Target, an HTH cro/C1-type domain-containing protein from an unclassified Rhodococcus: MPVFDLADRLRKSLRVSGMAVTEMADYLGITRETAGRYMNGHVRVPTATLRVWAMATNVPFEWLKDGVVPAELAAETQGAEPNRRTLD

Starting design, an 87-residue minibinder: SNSKFPLNGEQEKLAKKAVEKFEDEAFELLLTGASVKEYLKHNKEVTKYIEKKLKDKNLSDDEREEVVYEISDRIEEAPDERKKALQ

Predicted complex (target, then binder):
């Protein structure tokens, strides 16, 4: 079974936010090559980078880092049907 | 991955000093819901500190990157542990 891993979530966060890899790299103050290595699963991604990445793309940090929906957000999502596109 | 990169004795000493220097700042940023700009400034200062203090010339570029990331993660993950203990 295919795994929806950190690299997948990093790529997904850029897609849903509309940010290009180069924009994220500039935002983080890293090279485009380094951002690409993160997105392809070649290297470990520092927690500090994940926190800023989550903030910049407006996704929950816990979802980005571990694939977990925060309890507060999960409760709101379950109790209210989305009326527009939301994060998967 | 969940695997931690093993640090040697000099790197462990640096990690301890780096955590002591930055963990309160990292905790405050997490607790107060700091802005992206504040986090970026913090991240740059942490990286600069570790890079300047890491003098081991025998490290490959990949090993050096792993050491920097490991030390950085100890700094940034300590606040989550502290916050959990308060709950």
């Amino acid at each position: 079974m295919p795994v929806f891993d950190l690299a997948d979530r990093l790529r997904k966060s850029l897609r849903v936010s509309g940010m290009a890899v180069t924009e994220m790299a500039d935002y983080l103050g890293i090279t485009r090559e380094t951002a690409g290595r993160y997105m392809n699963g070649h290297v470990r991604v520092p927690t500090a980078t994940l926190r800023v990445w989550a903030m910049a793309t407006n996704v929950p940090f816990e979802w980005l880092k571990d694939g977990v929906v925060p309890a507060e957000l999960a409760a709101e999502t379950q109790g209210a049907e989305p009326n527009r596109r939301t994060l998967d | 991955s969940n695997s931690k990169f093993p640090l040697n004795g000099e790197q462990e000493k640096l990690a301890k000093k780096a955590v002591e220097k930055f963990e309160d700042e990292a905790f405050e940023l997490l607790l107060t819901g700091a802005s992206v700009k504040e986090y970026l400034k913090h991240n740059k200062e942490v990286t600069k500190y570790i890079e300047k203090k890491l003098k081991d010339k025998n490290l490959s570029d990949d090993e050096r990157e792993e050491v920097v990331y490991e030390i950085s993660d100890r700094i940034e993950e300590a606040p989550d542990e502290r916050k959990k203990a308060l709950q």

The site is a largely helical surface of the target. The binder's second helix covers target Tyr27, Ala48, Arg51, Val52 and Met55, while its third helix meets Arg37, Tyr38, the loop residues Arg44 and Pro46, and Thr47, Ala48 and Arg51. All structures and outcomes here are computed, with binding judged from models rather than measured.

Each round mutates the reference, the best design so far, and is compared with it. Mutated residues always belong to the binder, and the partners they touch belong to the target.

Round 1. Tyr39 lies against target Arg51 and Met55, Glu76 against Thr47 and Ala48, and Glu77 hydrogen-bonds to Thr47. Do tyrosine 39 to histidine, glutamate 76 to glutamine and glutamate 77 to aspartate improve predicted recognition of the target?

Result: Yes, predicted recognition improves, and this becomes the reference. His39 keeps only Met55, Asp77 loses steady contact, and Gln76 adds a hydrogen bond to Arg51, which binder Leu30 now also touches. Better engagement of Arg51 may explain the shared gain.

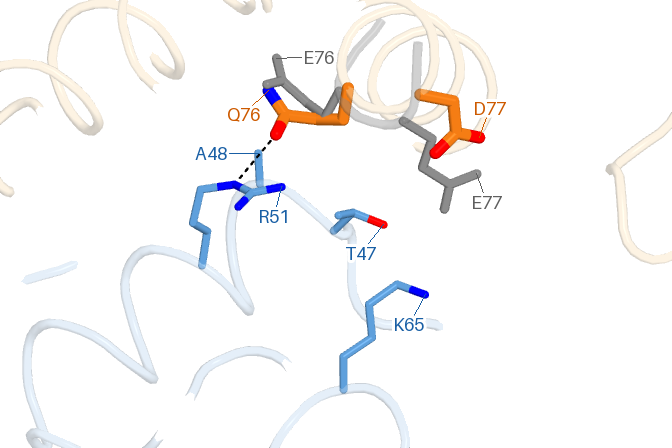
Glutamate 76 to glutamine and glutamate 77 to aspartate near target Thr47, Ala48 and Arg51, with old side chains gray, new ones orange and target residues blue. Throughout, dashed lines are the polar contacts of just the one model drawn; only those that persist from model to model count as bonds in the text.

Round 2. Phe5 grazes target Arg44. In helix 3, Tyr69 hydrogen-bonds to Tyr38 and rests on Arg44 and Pro46, while Asp73 forms a salt bridge with Arg44 and hydrogen bonds with Thr47. Are phenylalanine 5 to glutamine, tyrosine 69 to valine and aspartate 73 to tyrosine predicted to be affinity-enhancing, affinity-reducing or neutral?

Result: Strongly affinity-reducing in the prediction, which finds no reliable binding arrangement. Valine lacks tyrosine's reach and hydroxyl, and tyrosine lacks aspartate's charge, so both may contribute.

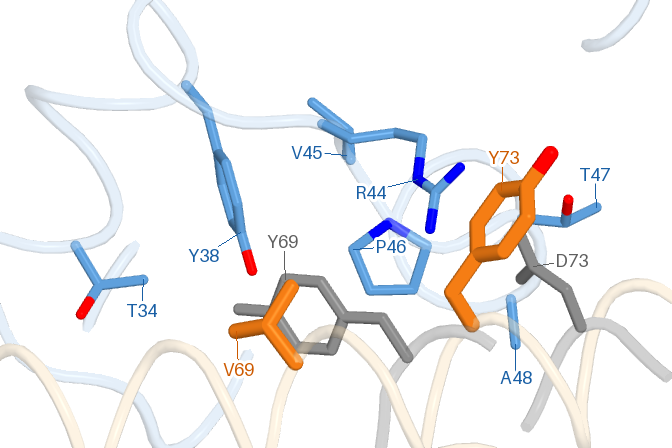
Aspartate 73 to tyrosine and tyrosine 69 to valine, with target Tyr38, Arg44, Pro46 and Thr47.

Round 3. Leu40, in helix 2, nestles against target Leu28 and Val52, and Gln76 touches Thr47, Ala48 and Arg51. How do leucine 40 to tyrosine and glutamine 76 to asparagine look for predicted binding?

Result: Poor; predicted binding deteriorates sharply, with no dependable placement on the target. Tyrosine may fit the hydrophobic patch badly, and the shorter asparagine may not reach Arg51.

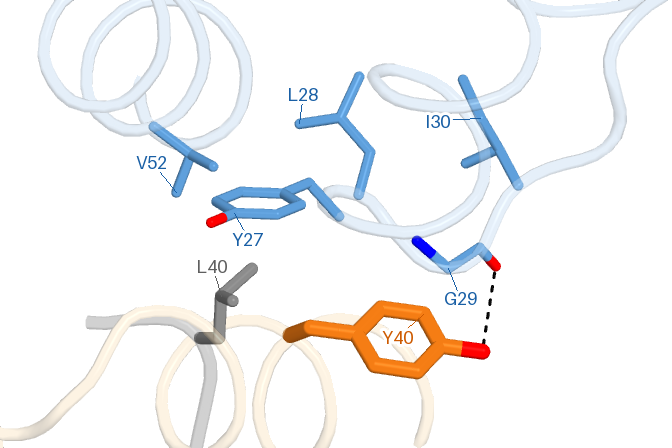
Leucine 40 to tyrosine beside target Tyr27, Leu28 and Val52.

Round 4. Asn43 hydrogen-bonds to the backbone of target Ala48, Tyr69 to Tyr38, and Gln76 to Arg51. Do asparagine 43 to aspartate, tyrosine 69 to aspartate and glutamine 76 to phenylalanine help or harm modelled binding?

Result: They harm it greatly, leaving the modelled complex uncertain. Two hydrogen-bonding amides and an aromatic ring go at once, so blame cannot be apportioned.

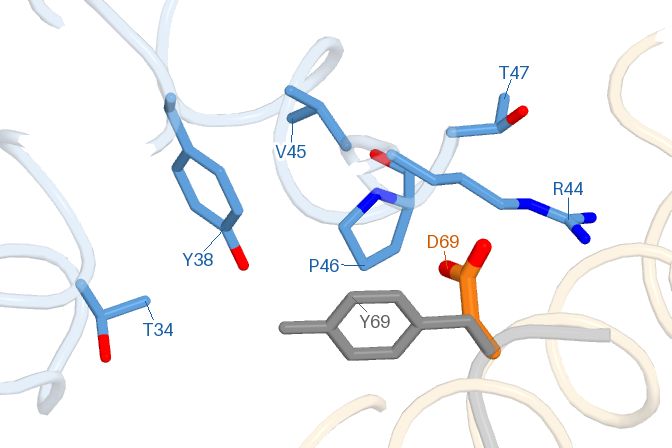
Tyrosine 69 to aspartate, with the variant laid onto the earlier design's pose near target Tyr38, Arg44 and Pro46.

Round 5. Neither Glu28 in helix 1 nor Glu65 in helix 3 holds a steady target contact in the reference. With glutamate 28 to glutamine and glutamate 65 to glutamine, is predicted binding increased, decreased or unchanged?

Result: Increased in the prediction, and both carry forward. Two negative charges disappear, but Gln65 merely brushes Val43 and Gln28 has no steady partner, so contacts do not explain the gain.

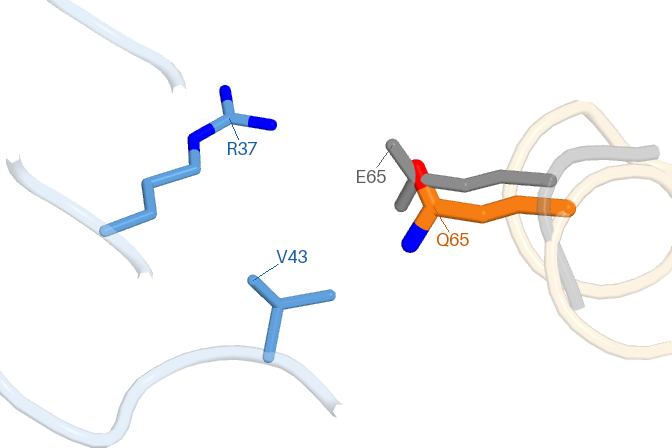
Glutamate 65 to glutamine near target Arg37 and Val43.

Round 6. Lys4, in a loop, lies along target Arg44; Leu40 touches Leu28 and Val52; Tyr69 touches Tyr38, Arg44 and Pro46. Is the expected effect on affinity of lysine 4 to asparagine, leucine 40 to glutamine and tyrosine 69 to aspartate positive, negative or null?

Result: Strongly negative, as modelled. Gln40 shifts to Tyr27, hydrogen-bonding to its backbone, Asp69 keeps only Pro46, and Asn4 hardly reaches Arg44. Binder Ser3 gains a backbone hydrogen bond to Arg44, but binder Glu66 loses its salt bridge there. The new polar contacts apparently cannot replace the lost packing.

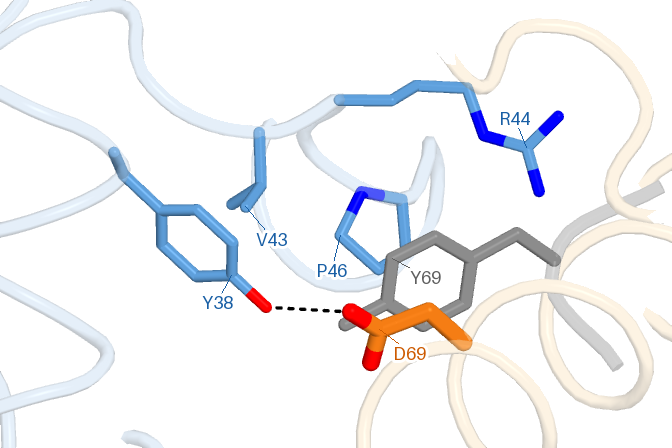
Tyrosine 69 to aspartate among target Tyr38, Arg44 and Pro46.

Round 7. His39 rests on target Met55, and Leu40 on Leu28 and Val52. Do histidine 39 to isoleucine and leucine 40 to glutamine improve predicted recognition?

Result: No, predicted recognition worsens greatly, and no convincing complex emerges. Gln40 recurs from round 6, suggesting that a polar amide suits this hydrophobic patch poorly, though Ile39 may contribute.

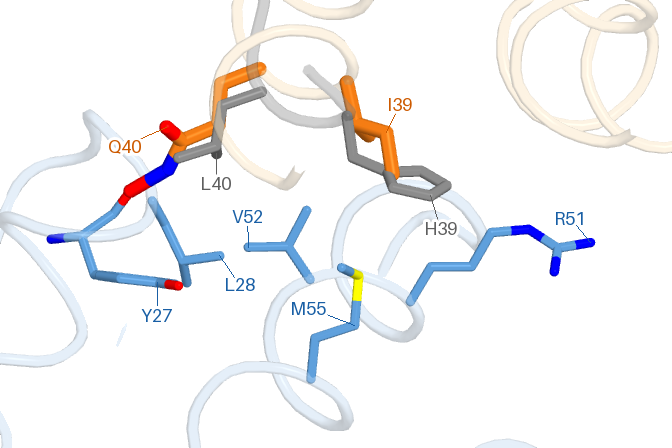
Leucine 40 to glutamine and histidine 39 to isoleucine, facing target Leu28, Val52 and Met55.

Round 8. Phe5 skims target Arg44, and Leu31 in helix 1 has no steady partner. Classify phenylalanine 5 to tyrosine with leucine 31 to lysine as enhancing, reducing or neutral for predicted affinity.

Result: About neutral in the prediction, so the reference stays. Tyr5 skims Arg44 as before and Lys31 finds no partner, consistent with peripheral positions.

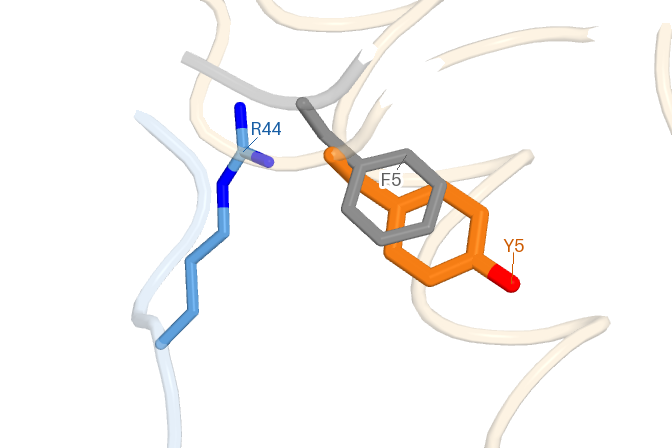
Phenylalanine 5 to tyrosine beside target Arg44.

Round 9. Leu30, in helix 1, leans on target Arg51, and Glu70, in helix 3, forms a salt bridge with Arg44. How do leucine 30 to tyrosine and glutamate 70 to aspartate look for modelled binding?

Result: Poor; modelled binding declines. Both contacts become marginal, despite a new backbone hydrogen bond between binder Gln76 and Arg51 and a salt bridge from binder Lys83 to target Glu62. Aspartate keeps the charge but, one carbon shorter, probably lacks the reach.

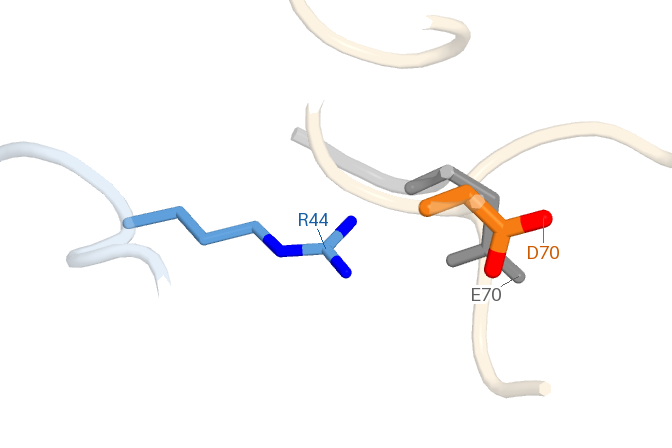
Glutamate 70 to aspartate beside target Arg44.

Round 10. Ala26 in helix 1 and Asp62 in helix 3 have no steady target partners in the reference. Do alanine 26 to leucine and aspartate 62 to glutamate help or harm predicted binding?

Result: They help in the prediction and join the reference. Neither gains a steady contact, so the interface offers no explanation; an effect on the binder's own fold is possible.

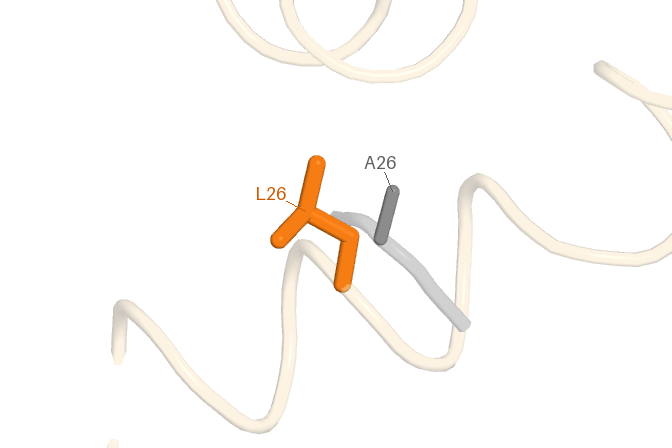
Alanine 26 to leucine, with no target residue close enough to draw.

Round 11. Leu30 touches target Arg51, and Leu40 now sits against Tyr27 and Val52. With leucine 30 to glutamate and leucine 40 to phenylalanine, is computed binding increased, decreased or unchanged?

Result: Greatly decreased, with no trustworthy computed placement. Glutamate could pair with arginine and phenylalanine is hydrophobic, yet one or both may lack the shape that leucine supplies.

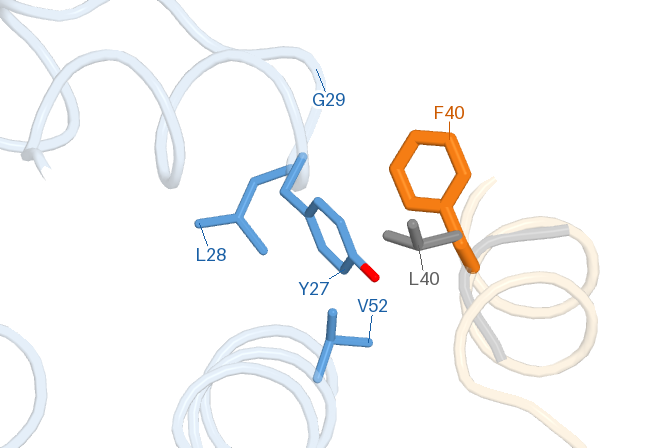
Leucine 40 to phenylalanine near target Tyr27, Leu28 and Val52.

Round 12. Asp24 in helix 1 and Lys53 in helix 2 make no lasting target contact. Is the predicted effect on affinity of aspartate 24 to asparagine and lysine 53 to glutamate positive, negative or null?

Result: Essentially null in the prediction, and neither is kept. Both remain off the interface, which probably explains why the charge changes are tolerated.

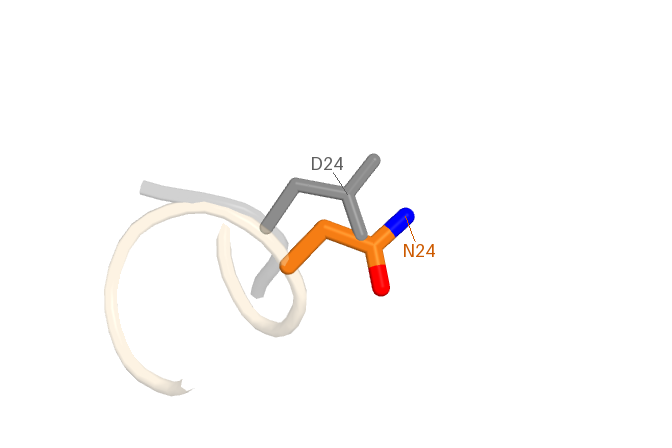
Aspartate 24 to asparagine, with no target residue within drawing range.

Round 13. Leu30 meets target Arg51, Leu40 meets Tyr27 and Val52, and Asp73 links Arg44 and Thr47. Do leucine 30 to tryptophan, leucine 40 to methionine and aspartate 73 to glutamate improve modelled recognition?

Result: No, modelled recognition is far worse. Trp30 still touches Arg51, and Met40 contacts Leu28 and Val52. Glu73 keeps the Thr47 hydrogen bonds but loses the Arg44 salt bridge, hinting that aspartate's length lets it serve both partners, though any of the three mutations could be costly.

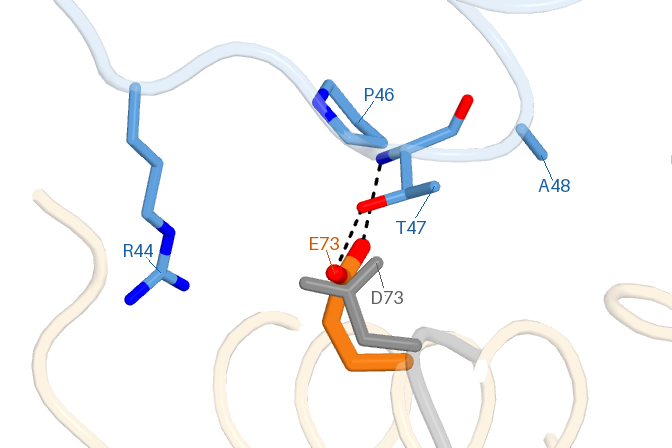
Aspartate 73 to glutamate between target Arg44 and Thr47.

Round 14. Phe5, Leu29 in helix 1 and Pro79 in helix 3 all lack steady target contacts in the reference. Are phenylalanine 5 to tyrosine, leucine 29 to lysine and proline 79 to alanine predicted to enhance affinity, reduce it or be neutral?

Result: Predicted to enhance it, giving a new reference. Only Tyr5 reaches the target, grazing Arg44, and it brought no gain in round 8's pairing. Replacing proline may steady helix 3, but the contacts leave the cause open.

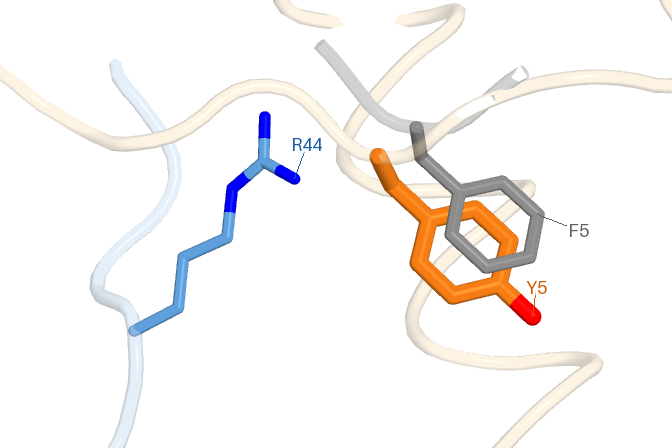
Phenylalanine 5 to tyrosine near target Arg44.

Round 15. Leu30 presses against target Arg51, while Ala34, in a loop, brushes Met55. How do leucine 30 to proline and alanine 34 to isoleucine look for expected binding?

Result: Poor; expected binding falls steeply. Pro30 loses Arg51 and Ile34 still only brushes Met55. Proline lacks a backbone amide hydrogen and may also distort helix 1.

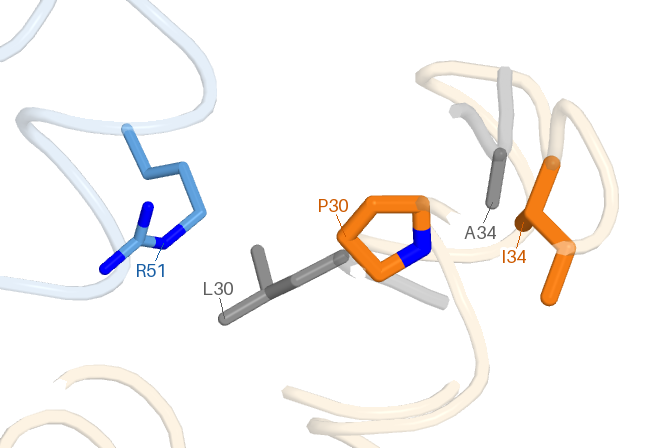
Leucine 30 to proline and alanine 34 to isoleucine, with target Arg51.

Round 16. Ser1, at the binder's tip, lightly touches target Lys65, and Leu30 lies on Arg51. Do serine 1 to glutamate and leucine 30 to isoleucine help or harm predicted binding?

Result: Neither, really; predicted binding is about the same, and the reference stands. Ile30 preserves the Arg51 contact, and binder Asp73 adds packing against Thr47. Glu1 touches Leu6, hydrogen-bonds to its backbone and forms a salt bridge with Arg9, perhaps worth little on a flexible terminus.

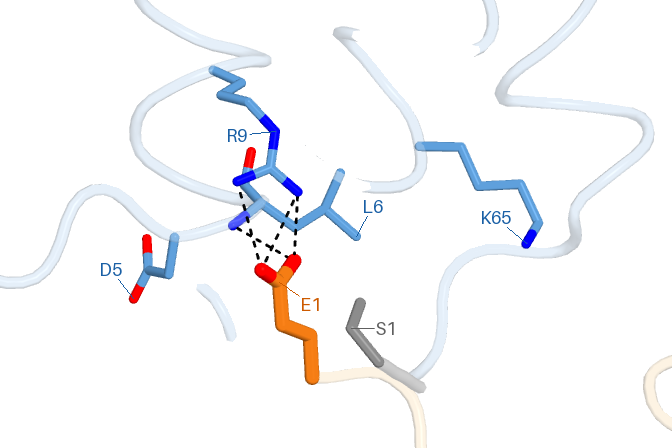
Serine 1 to glutamate near target Leu6, Arg9 and Lys65, with the old binder laid onto the new pose.

Round 17. Ala34 skims target Met55, Glu70 pairs with Arg44, and Gln76 touches Thr47 and Ala48 while hydrogen-bonding to Arg51. With alanine 34 to methionine, glutamate 70 to aspartate and glutamine 76 to alanine, is modelled binding increased, decreased or unchanged?

Result: Sharply decreased in the model. Met34 adds little, Asp70 again loses the salt bridge, and Ala76 retains only Thr47. Binder His39 gains contact with Arg51, but loosening the hold on both arginines probably outweighs that.

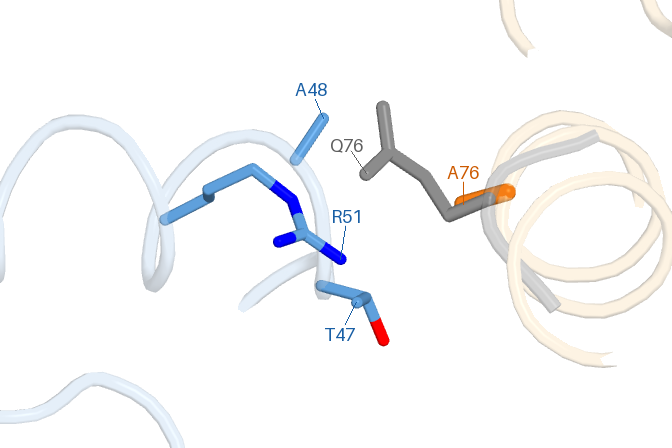
Glutamine 76 to alanine beside target Thr47, Ala48 and Arg51.

Round 18. Glu70 and Asp73 form salt bridges with target Arg44, Asp73 also bonds to Thr47, and Asp80 pairs with Arg51. Is the computed effect on affinity of glutamate 70 to aspartate, aspartate 73 to glycine and aspartate 80 to glutamate positive, negative or null?

Result: Strongly negative, with no credible computed complex. Glycine removes a central carboxylate and favors helices poorly, while the other two mutations alter salt-bridge reach; all may contribute.

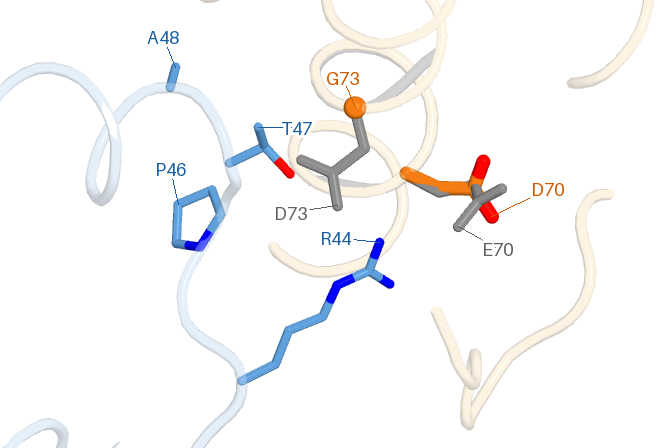
Aspartate 73 to glycine and glutamate 70 to aspartate, laid onto the earlier design's pose near target Arg44 and Thr47.

The best design is round 14's, combining the mutations of rounds 1, 5, 10 and 14. Its modelled interface is confident, and it is predicted to bind far better than the start.

Final design: SNSKYPLNGEQEKLAKKAVEKFEDELFQKLLTGASVKEHLKHNKEVTKYIEKKLKDKNLSDEERQEVVYEISDRIQDAADERKKALQ

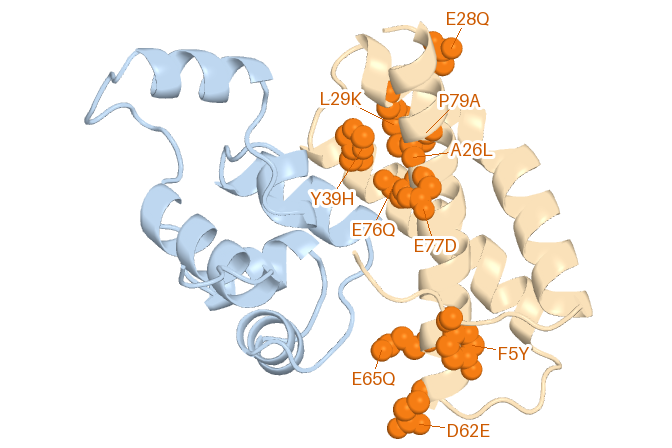
The whole final complex, with the target pale blue, the binder pale orange and side chains that differ from the start as orange spheres.

For this target, the predictions favor acidic side chains of the right length around two arginines: binder Glu66, Glu70 and Asp73 at target Arg44, and binder Asp80 at target Arg51. Binder Asp73 also hydrogen-bonds to target Thr47, Tyr69 offers its hydroxyl to target Tyr38 and its ring to Arg44 and Pro46, and Gln76 lies across target Thr47 and Ala48 to bond with Arg51.

The predictions also favor compact hydrophobic side chains alongside this polar network: binder Leu40 on target Val52, Val36 on target Tyr27 and Met55, and leucine or isoleucine at 30 against target Arg51, with binder His39 helping to cover Met55.

They disfavor polar, aromatic or methionine replacements at binder position 40, losing the ring at 69, resizing the acids at 70 and 73, replacing glutamine at 76, and proline, glutamate or large rings at 30. Mutations always came in groups, so these preferences are inferences, and several predicted gains arose away from the main contacts, where the interface cannot explain them.